The target was aspartate kinase from Burkholderiales.

Target sequence (possibly a single domain): MHEGTTNLRTLIASMSPVLNRERVACVNLALGEKAPDGIPGSAIIGTFREQEGLTVFVELGVAERFNLKISFRAAWITLLLRSDLSSAGLTAAFSGALGAVGISCNVVAATYHDHIFVPLEAADDAMGVLEQLQRDAASQNGMTLQ

Starting nanobody, numbered sequentially along the chain: QVQLQESGGGLVQAGGSLRLSCAASGYADGIIFMGWYRQAPGKEREFVAAISTDGDAFYADSVKGRFTISRDNAKNTVYLQMNSLKPEDTAVYYCAALHLEDSYIYFYWGQGTQVTVSS

Backbone model:
């Protein structure tokens, strides 16, 4: 019998990873570089300002159409579990599980959901790892045996 | 408290084969992945291969097609069959296990076994 507050195993069991259809390009706009006119705002997934310039996460097809200099290509995974129900332990768990099989990731804890970006070629393996983690957490959730 | 014991390392000529074993003991329920990392002198430890409880295998690009990981769930043991060995495969090979507990997730590591591939 587990105590009253939600534990890490329960959070993992409910994290519900979904692979987005959109493939992502990471583009670096150096200081003084301008993005081409005409990129739809809806294609921009996010931006991150650095001292060296602006990192832009944009739909891959759009990056290719506008001939942007792509630093890397990523798959975009969203955890359906709400971010305000998430915890630092959950991020460590799924990042650790991906790391256990050699998959690096970038994590964004947005307003509503956590988002995980993995190398595009690792998309299926990453989903498999996250789903396995969720299944293993769920299979032990109502029981403490040992 | 999970203990991991590697065996099967040794010296082999390039093009040869070795099979590593790693047996898990102690509180082994809750291991969700087992696998292998390696570390050559002066380099960072790097992922080699891992296998899930359901038998899904994952490989580093540098070993795909040459190495095969397998698992005997009844014995909590994983095996790494290493074929077509190259001098750059020379390293200490560490068994690793990812363990899920109620409140946290842990890596456990073995002591390592040396693999040396001569030209």

All structures and effects on binding described here were computed, and however plausible they seem, none was measured.

## Design 1: positions 32 and 104

The binder received valine in place of Ile32 in CDR1 and serine in place of Tyr104 in CDR3. This design scored above the starting nanobody and became the current lead. Ile32 had rested against the target's Asp136, and the shorter valine kept that contact while also meeting Leu133 on the same helix. Position 104 only grazed the target's Leu8, whether as tyrosine or serine. A closer fit of valine against the helix was a possible explanation, but neither change was tested alone.

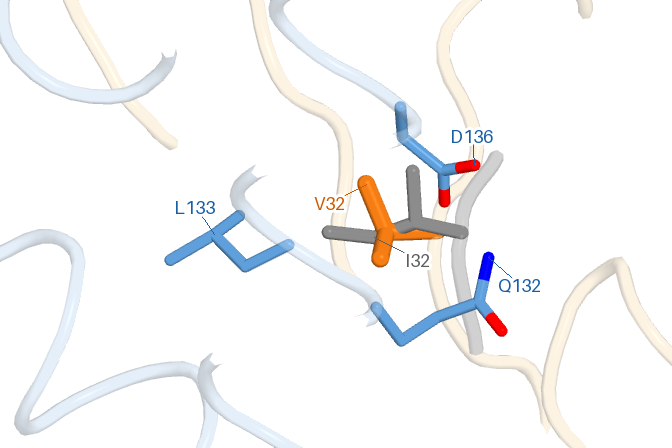
Valine (orange) in place of Ile32 (gray), with target residues Gln132, Leu133 and Asp136 (blue). These views use one predicted model apiece and draw its polar contacts as dashes; the description keeps to bonds found in a majority of the models.

## Design 2: position 56

Arginine in place of Asp56 in CDR2 was predicted to stabilize the complex, and the change was carried forward. The aspartate had made no lasting contact with the target. Arginine formed a salt bridge with the target's Asp125 and a hydrogen bond to the backbone of Asp124. The gain probably came from replacing a short, negative side chain with a long, positive one that could reach this acidic stretch of helix.

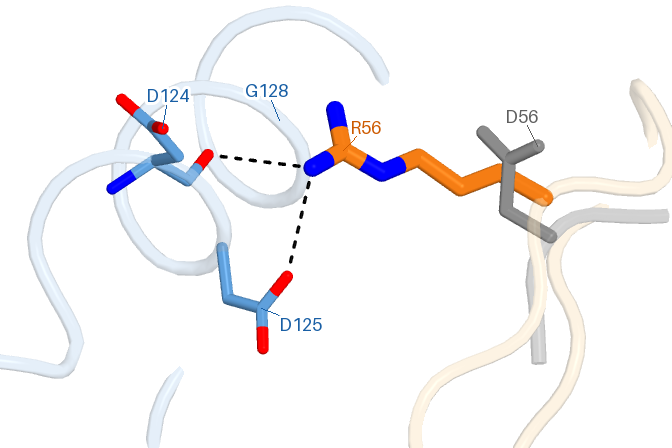
Arginine in place of Asp56, with target residues Asp124, Asp125 and Gly128.

## Design 3: position 52

With leucine in place of Ser52 in CDR2, the nanobody was a poorer predicted binder than the current lead, so serine stayed. Serine had lain against the target's Gln132, and leucine touched both Gln132 and Val129. However, the binder's Phe33 lost its contacts with those same residues, and framework Tyr37 lost its hydrogen bond to the backbone of the target's Gly99. The larger side chain seemed to compete for surface that a neighbour already covered, disturbing the fit nearby.

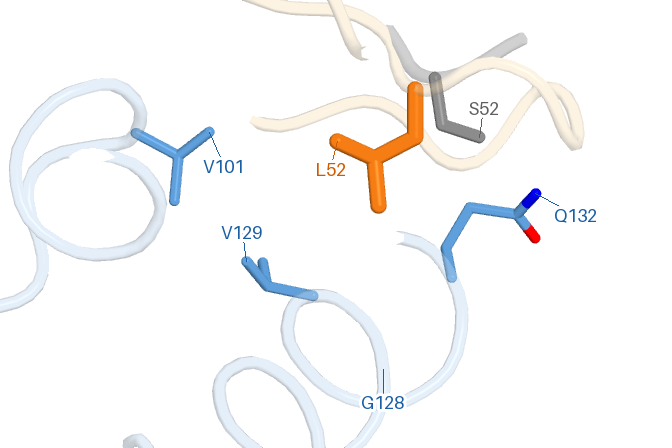
Leucine in place of Ser52, with target residues Val101, Gly128, Val129 and Gln132.

## Design 4: positions 50 and 101

Phenylalanine was put in place of both Ala50 in CDR2 and Glu101 in CDR3. The design scored far below the current lead and was dropped. Ala50 had touched the target's Val101, and the new ring reached Ala100 as well, but the binder's Phe33 came away from Val101 and its Leu98 from Ala100. At binder position 101, a faint contact with the target's Arg9 disappeared. Crowding by the ring at position 50 was a likely cause, although the two changes could not be separated.

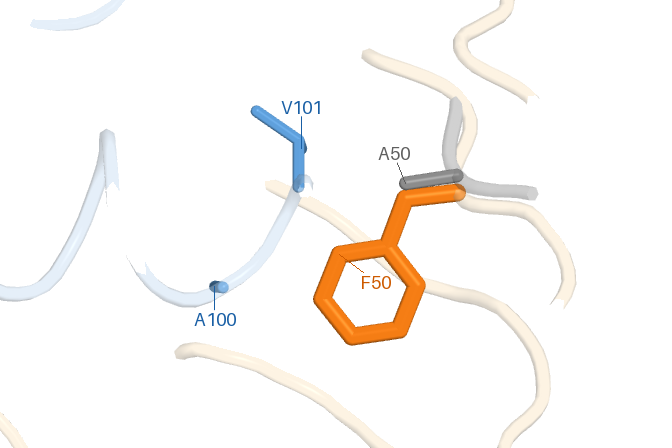
Phenylalanine in place of Ala50, with target residues Ala100 and Val101.

## Design 5: position 32

Histidine in place of Val32 in CDR1 was expected to hurt binding badly, and the current lead kept valine. Histidine preserved the contacts with the target's Leu133 and Asp136, reached Gln132, and added a hydrogen bond to Asp136. These contacts did not explain the loss. Burying a larger, polar ring beside the target's Leu133 may have cost more than the hydrogen bond returned, since polar groups must give up their water to enter an interface.

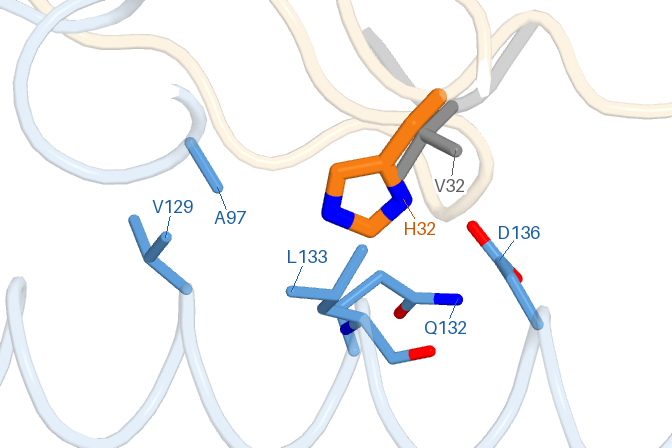
Histidine in place of Val32, with target residues including Gln132, Leu133 and Asp136.

## Design 6: positions 98 and 103

Two CDR3 changes, tryptophan in place of Leu98 and methionine in place of Ser103, were together predicted to destabilize the complex. Neither was kept. Leu98 had covered the target's Gly96, Ala97 and Ala100. Tryptophan extended that coverage to Ala93 and Leu133 and hydrogen-bonded to the backbone of Gly96. Methionine settled against the target's Asn7, whereas serine had only brushed Leu8, and the binder's Ile105 picked up the target's Ala92. The broader contact gave no clear reason for the poorer result, and either change could have been responsible.

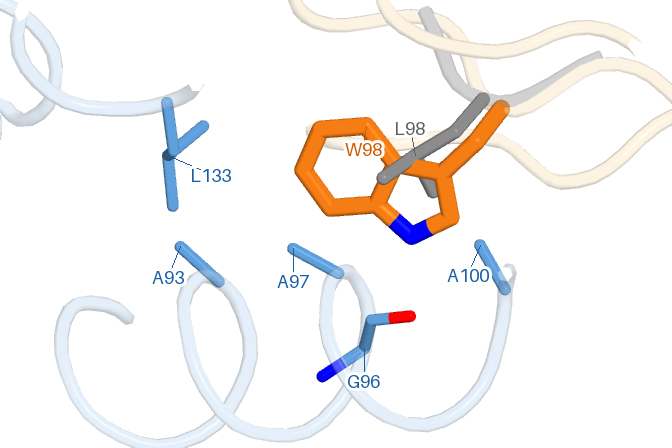
Tryptophan in place of Leu98, with target residues Ala93, Gly96, Ala97, Ala100 and Leu133.

## Design 7: position 101

Aspartate in place of Glu101 in CDR3 scored about level with the current lead and was not adopted. Both acidic side chains made only glancing contact with the target's Arg9. Elsewhere, the binder's Asp102 gained a contact with the target's Asn7, while the binder's Ala50 lost touch with the target's Val101. Shortening a side chain at the margin of the interface, with its charge intact, apparently mattered little.

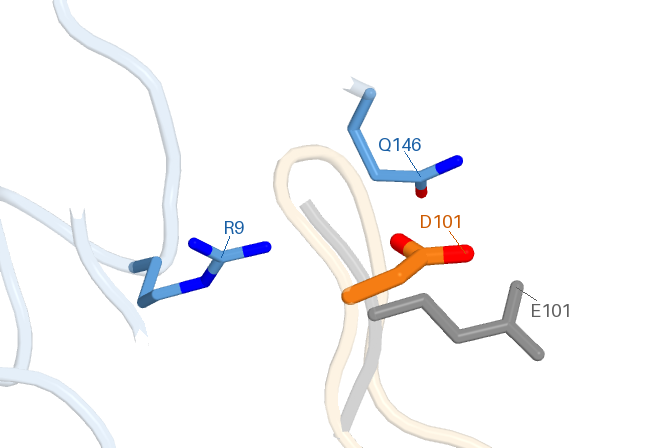
Aspartate in place of Glu101, with target residues Arg9 and Gln146.

## Design 8: position 56

Histidine in place of Arg56 in CDR2 made a poorer predicted binder, so arginine remained. The salt bridge to the target's Asp125 and the hydrogen bond to the backbone of Asp124 both vanished, and histidine merely skimmed Gln132 and Arg135. The binder's Leu100 gained contact with the target's Arg9, and the binder's Ala50 parted from the target's Val101. Histidine is shorter than arginine and mostly neutral, so this result supported the inference that position 56 benefited from reach and positive charge.

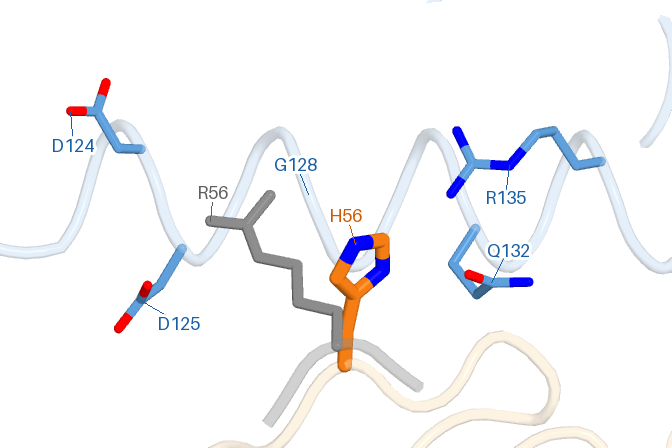
Histidine in place of Arg56, with target residues including Asp124, Asp125, Gln132 and Arg135.

## Design 9: position 58

Isoleucine in place of Phe58 in CDR2 was predicted to destabilize the complex severely, and the current lead stood. The phenylalanine ring had spanned the target's Val101, Asp125 and Val129. Isoleucine no longer reached Val129, and a new contact between the binder's Arg56 and the target's Gly128 did not compensate. Both side chains are hydrophobic, which suggested that the length and flat face of the ring mattered here.

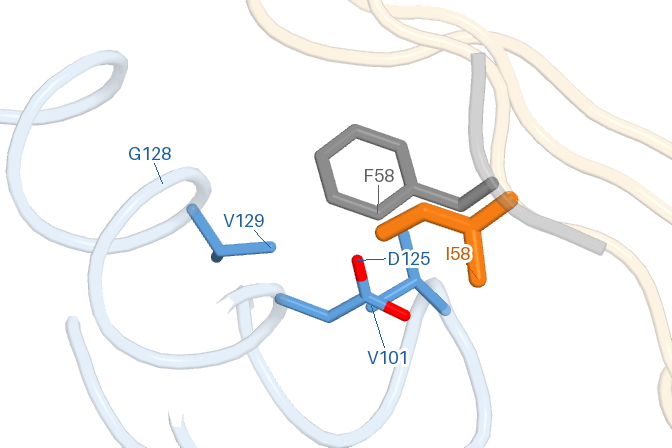
Isoleucine in place of Phe58, with target residues Val101, Asp125, Gly128 and Val129.

## Design 10: positions 58 and 103

This design combined tyrosine in place of Phe58 in CDR2 with aspartate in place of Ser103 in CDR3. It was a better predicted binder and became the current lead. Tyrosine retained the ring's contacts with the target's Val101, Asp125 and Val129. Aspartate lightly touched the target's Asn7 and Leu8, where serine had brushed only Leu8, and the binder's Leu100 gained contact with the target's Arg9. These small differences did not reveal which change helped, though tyrosine preserved the aromatic shape that isoleucine had lacked.

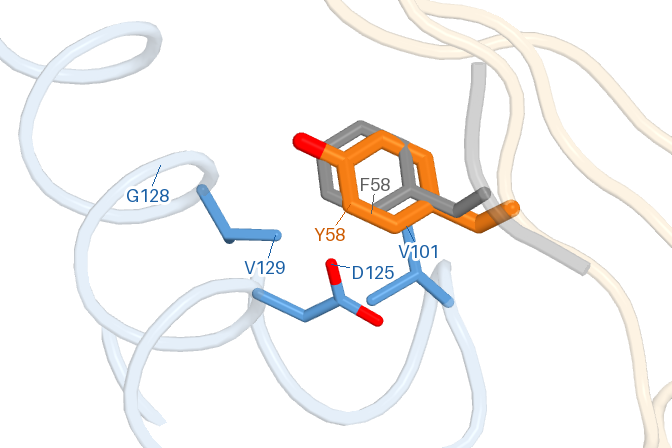
Tyrosine in place of Phe58, with target residues Val101, Asp125, Gly128 and Val129.

## Design 11: positions 100 and 101

With aspartate in place of Leu100 and tryptophan in place of Glu101, both in CDR3, the design scored far below the current lead and was set aside. Leu100 had nestled against the target's Arg9, Ile12 and Ala137, with a backbone hydrogen bond to Arg9. Aspartate traded all of this for a salt bridge to Arg9, while tryptophan, like glutamate, hardly touched that residue.

The binder's Asp102 also lost its backbone hydrogen bonds to the target's Leu8 and Arg9, and the binder's Thr53 no longer rested on the target's Asp136. Removing a hydrophobic anchor may have unseated the loop, though a contribution from tryptophan could not be excluded.

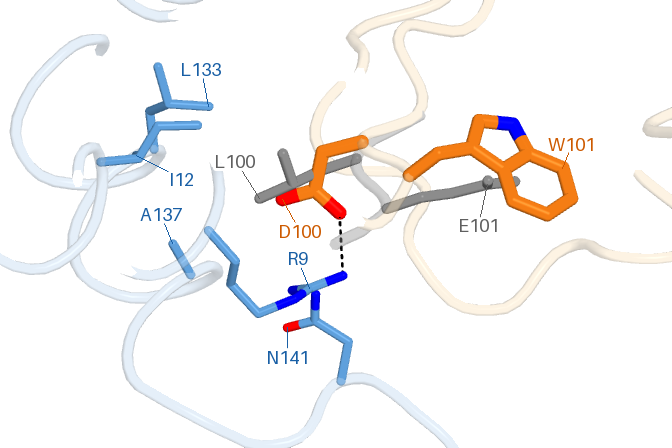
Aspartate in place of Leu100 and tryptophan in place of Glu101, with target residues including Arg9, Ile12 and Ala137.

## Design 12: position 29

Tyrosine in place of Asp29 in CDR1 was expected neither to help nor to hurt appreciably, and aspartate stayed. Asp29 had made a backbone hydrogen bond to the target's Gln140, whereas tyrosine found no stable partner. That bond probably contributed little, as is common for hydrogen bonds that water can readily replace.

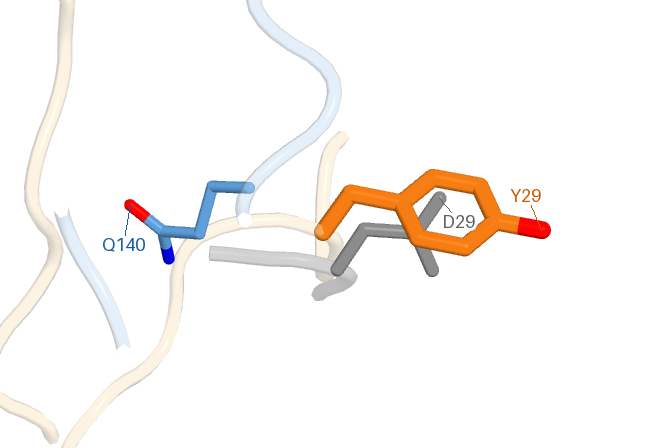
Tyrosine in place of Asp29, with target residue Gln140.

## Design 13: position 101

Serine in place of Glu101 in CDR3 left predicted binding essentially unchanged, and the current lead was retained. Serine grazed the target's Arg9 much as glutamate had. Taken with the aspartate result, this suggested that neither the length nor the negative charge of Glu101 was important, perhaps because the binder's Asp102 already supplied a salt bridge to that arginine.

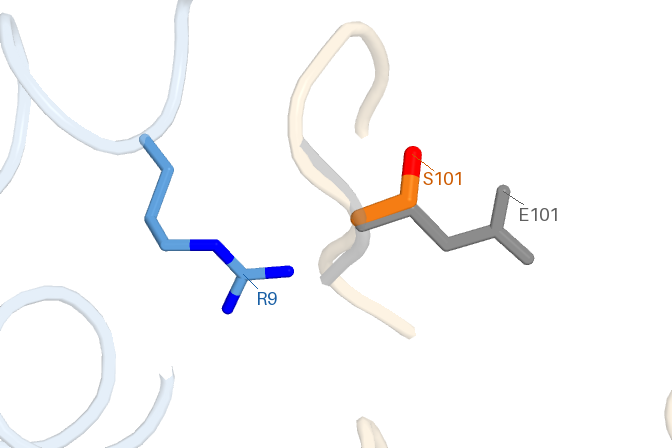
Serine in place of Glu101, with target residue Arg9.

## Design 14: position 33

Leucine in place of Phe33 in CDR1 was expected to help binding, and this design became the current lead. Phenylalanine had contacted the target's Val101, Val129 and Gln132, while leucine sat against Ala100 and Val101. The binder's Tyr37 moved its hydrogen bond from the backbone of the target's Gly99 to that of Ala100, and also leaned against Ala100. The binder's Ala50 and Ser52 lost their respective contacts with the target's Val101 and Gln132. The smaller hydrophobic side chain may have let the framework seat more comfortably around the target's Ala100, outweighing those losses.

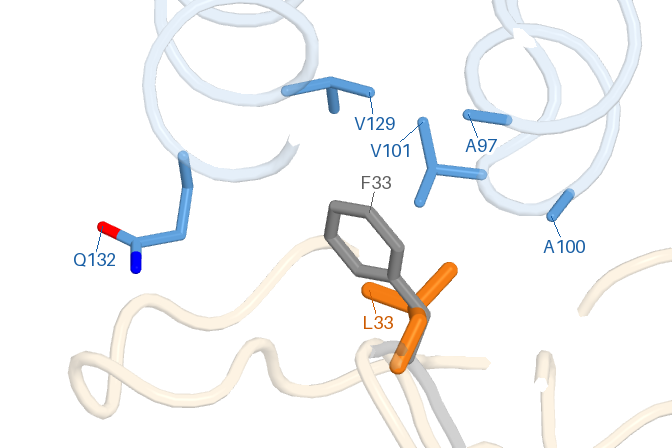
Leucine in place of Phe33, with target residues including Ala100, Val101, Val129 and Gln132.

## Design 15: positions 54 and 58

Glutamate in place of Asp54 and leucine in place of Tyr58, both in CDR2, produced a far poorer predicted binder, and neither was kept. In the current lead, Asp54 lay against the target's Gln132. Tyr58 covered the target's Val101, Asp125 and Val129, and by this stage also hydrogen-bonded to the backbone of Val129. The altered nanobody could not be placed reliably on the target, so its contacts were unknown. Loss of the ring would fit the earlier isoleucine result, but glutamate might also have contributed.

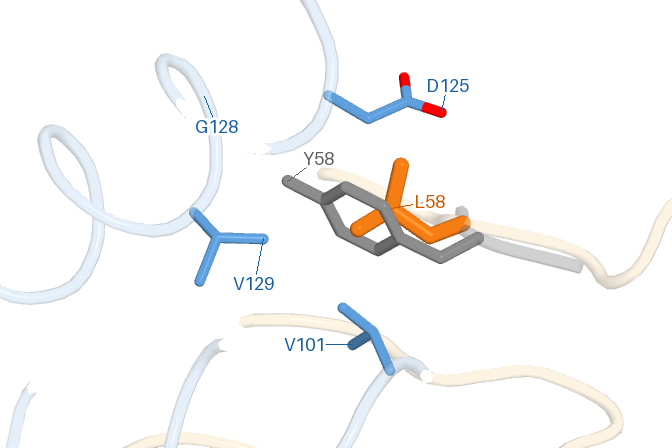
Leucine in place of Tyr58, with target residues Val101, Asp125, Gly128 and Val129.

## Design 16: positions 27 and 58

Alanine in place of Tyr27 in CDR1 was paired with leucine in place of Tyr58 in CDR2. The pair scored far below the current lead and was discarded. Again, the modelled arrangement was too uncertain to give new contacts. Tyr27 had made no consistent contact with the target, whereas Tyr58 had engaged the target's Val101, Asp125 and Val129. Leucine was never tested alone at position 58, but every design lacking an aromatic ring there suffered a large predicted loss, making the missing ring the likeliest cause.

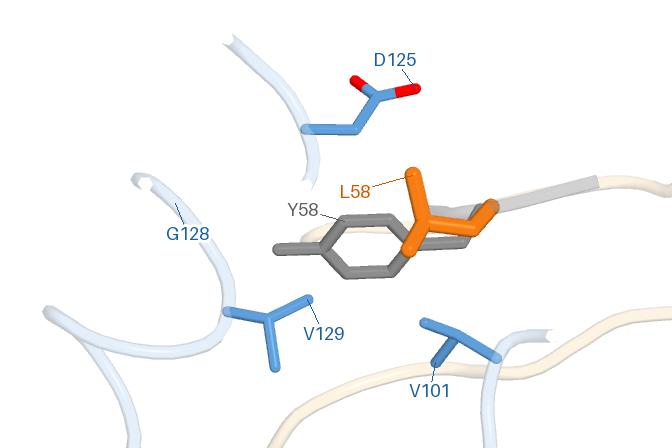
Leucine in place of Tyr58, shown beside the target's Val101, Asp125, Gly128 and Val129.

## What the predictions favored

Design 14 was the best overall and a far better predicted binder than the starting nanobody. It carried valine in place of Ile32, leucine in place of Phe33, arginine in place of Asp56, tyrosine in place of Phe58, aspartate in place of Ser103 and serine in place of Tyr104.

Final sequence: QVQLQESGGGLVQAGGSLRLSCAASGYADGIVLMGWYRQAPGKEREFVAAISTDGRAYYADSVKGRFTISRDNAKNTVYLQMNSLKPEDTAVYYCAALHLEDDSIYFYWGQGTQVTVSS

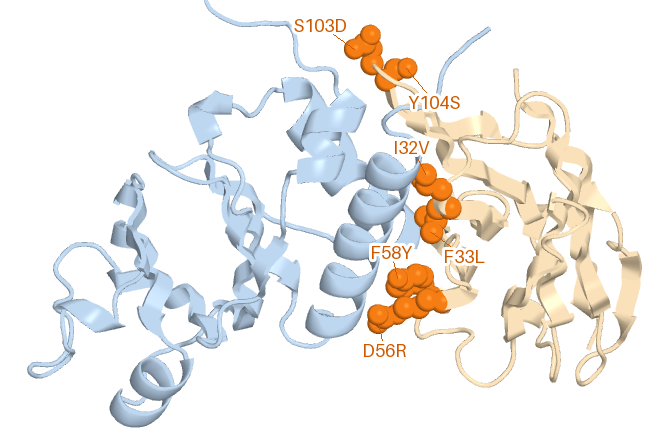
The final complex, with the target in pale blue, the binder in pale orange and the side chains that differ from the start as orange spheres.

The predictions favored a closely fitted hydrophobic surface around the target's Ala100 and Val101, supplied by the binder's Leu33, Tyr37, Phe47 and Phe107. Beside it, they favored an aromatic ring at binder position 58 to span the target's Val101 and Val129, and arginine at position 56 to pair with the target's Asp125. A compact aliphatic residue suited position 32.

In CDR3, the best design kept Leu98 against the target's Ala97, Leu100 against the target's Ile12 and Ala137, and Ile105 against the target's Leu8 and Ala93. The binder's Asp102, which was never varied, paired with the backbone of the target's Leu8 and Arg9 and formed a salt bridge with Arg9. Binder position 29 tolerated tyrosine, and position 101 tolerated aspartate or serine.

The predictions argued against losing the ring at binder position 58, placing histidine at 32 or 56, and enlarging 52 to leucine. With less certainty, because those changes came in pairs, they also disfavored bulky rings at 50 or 98 and a charged residue at 100. On this target, they favored side chains that fitted alongside their neighbours over those that simply added contacts.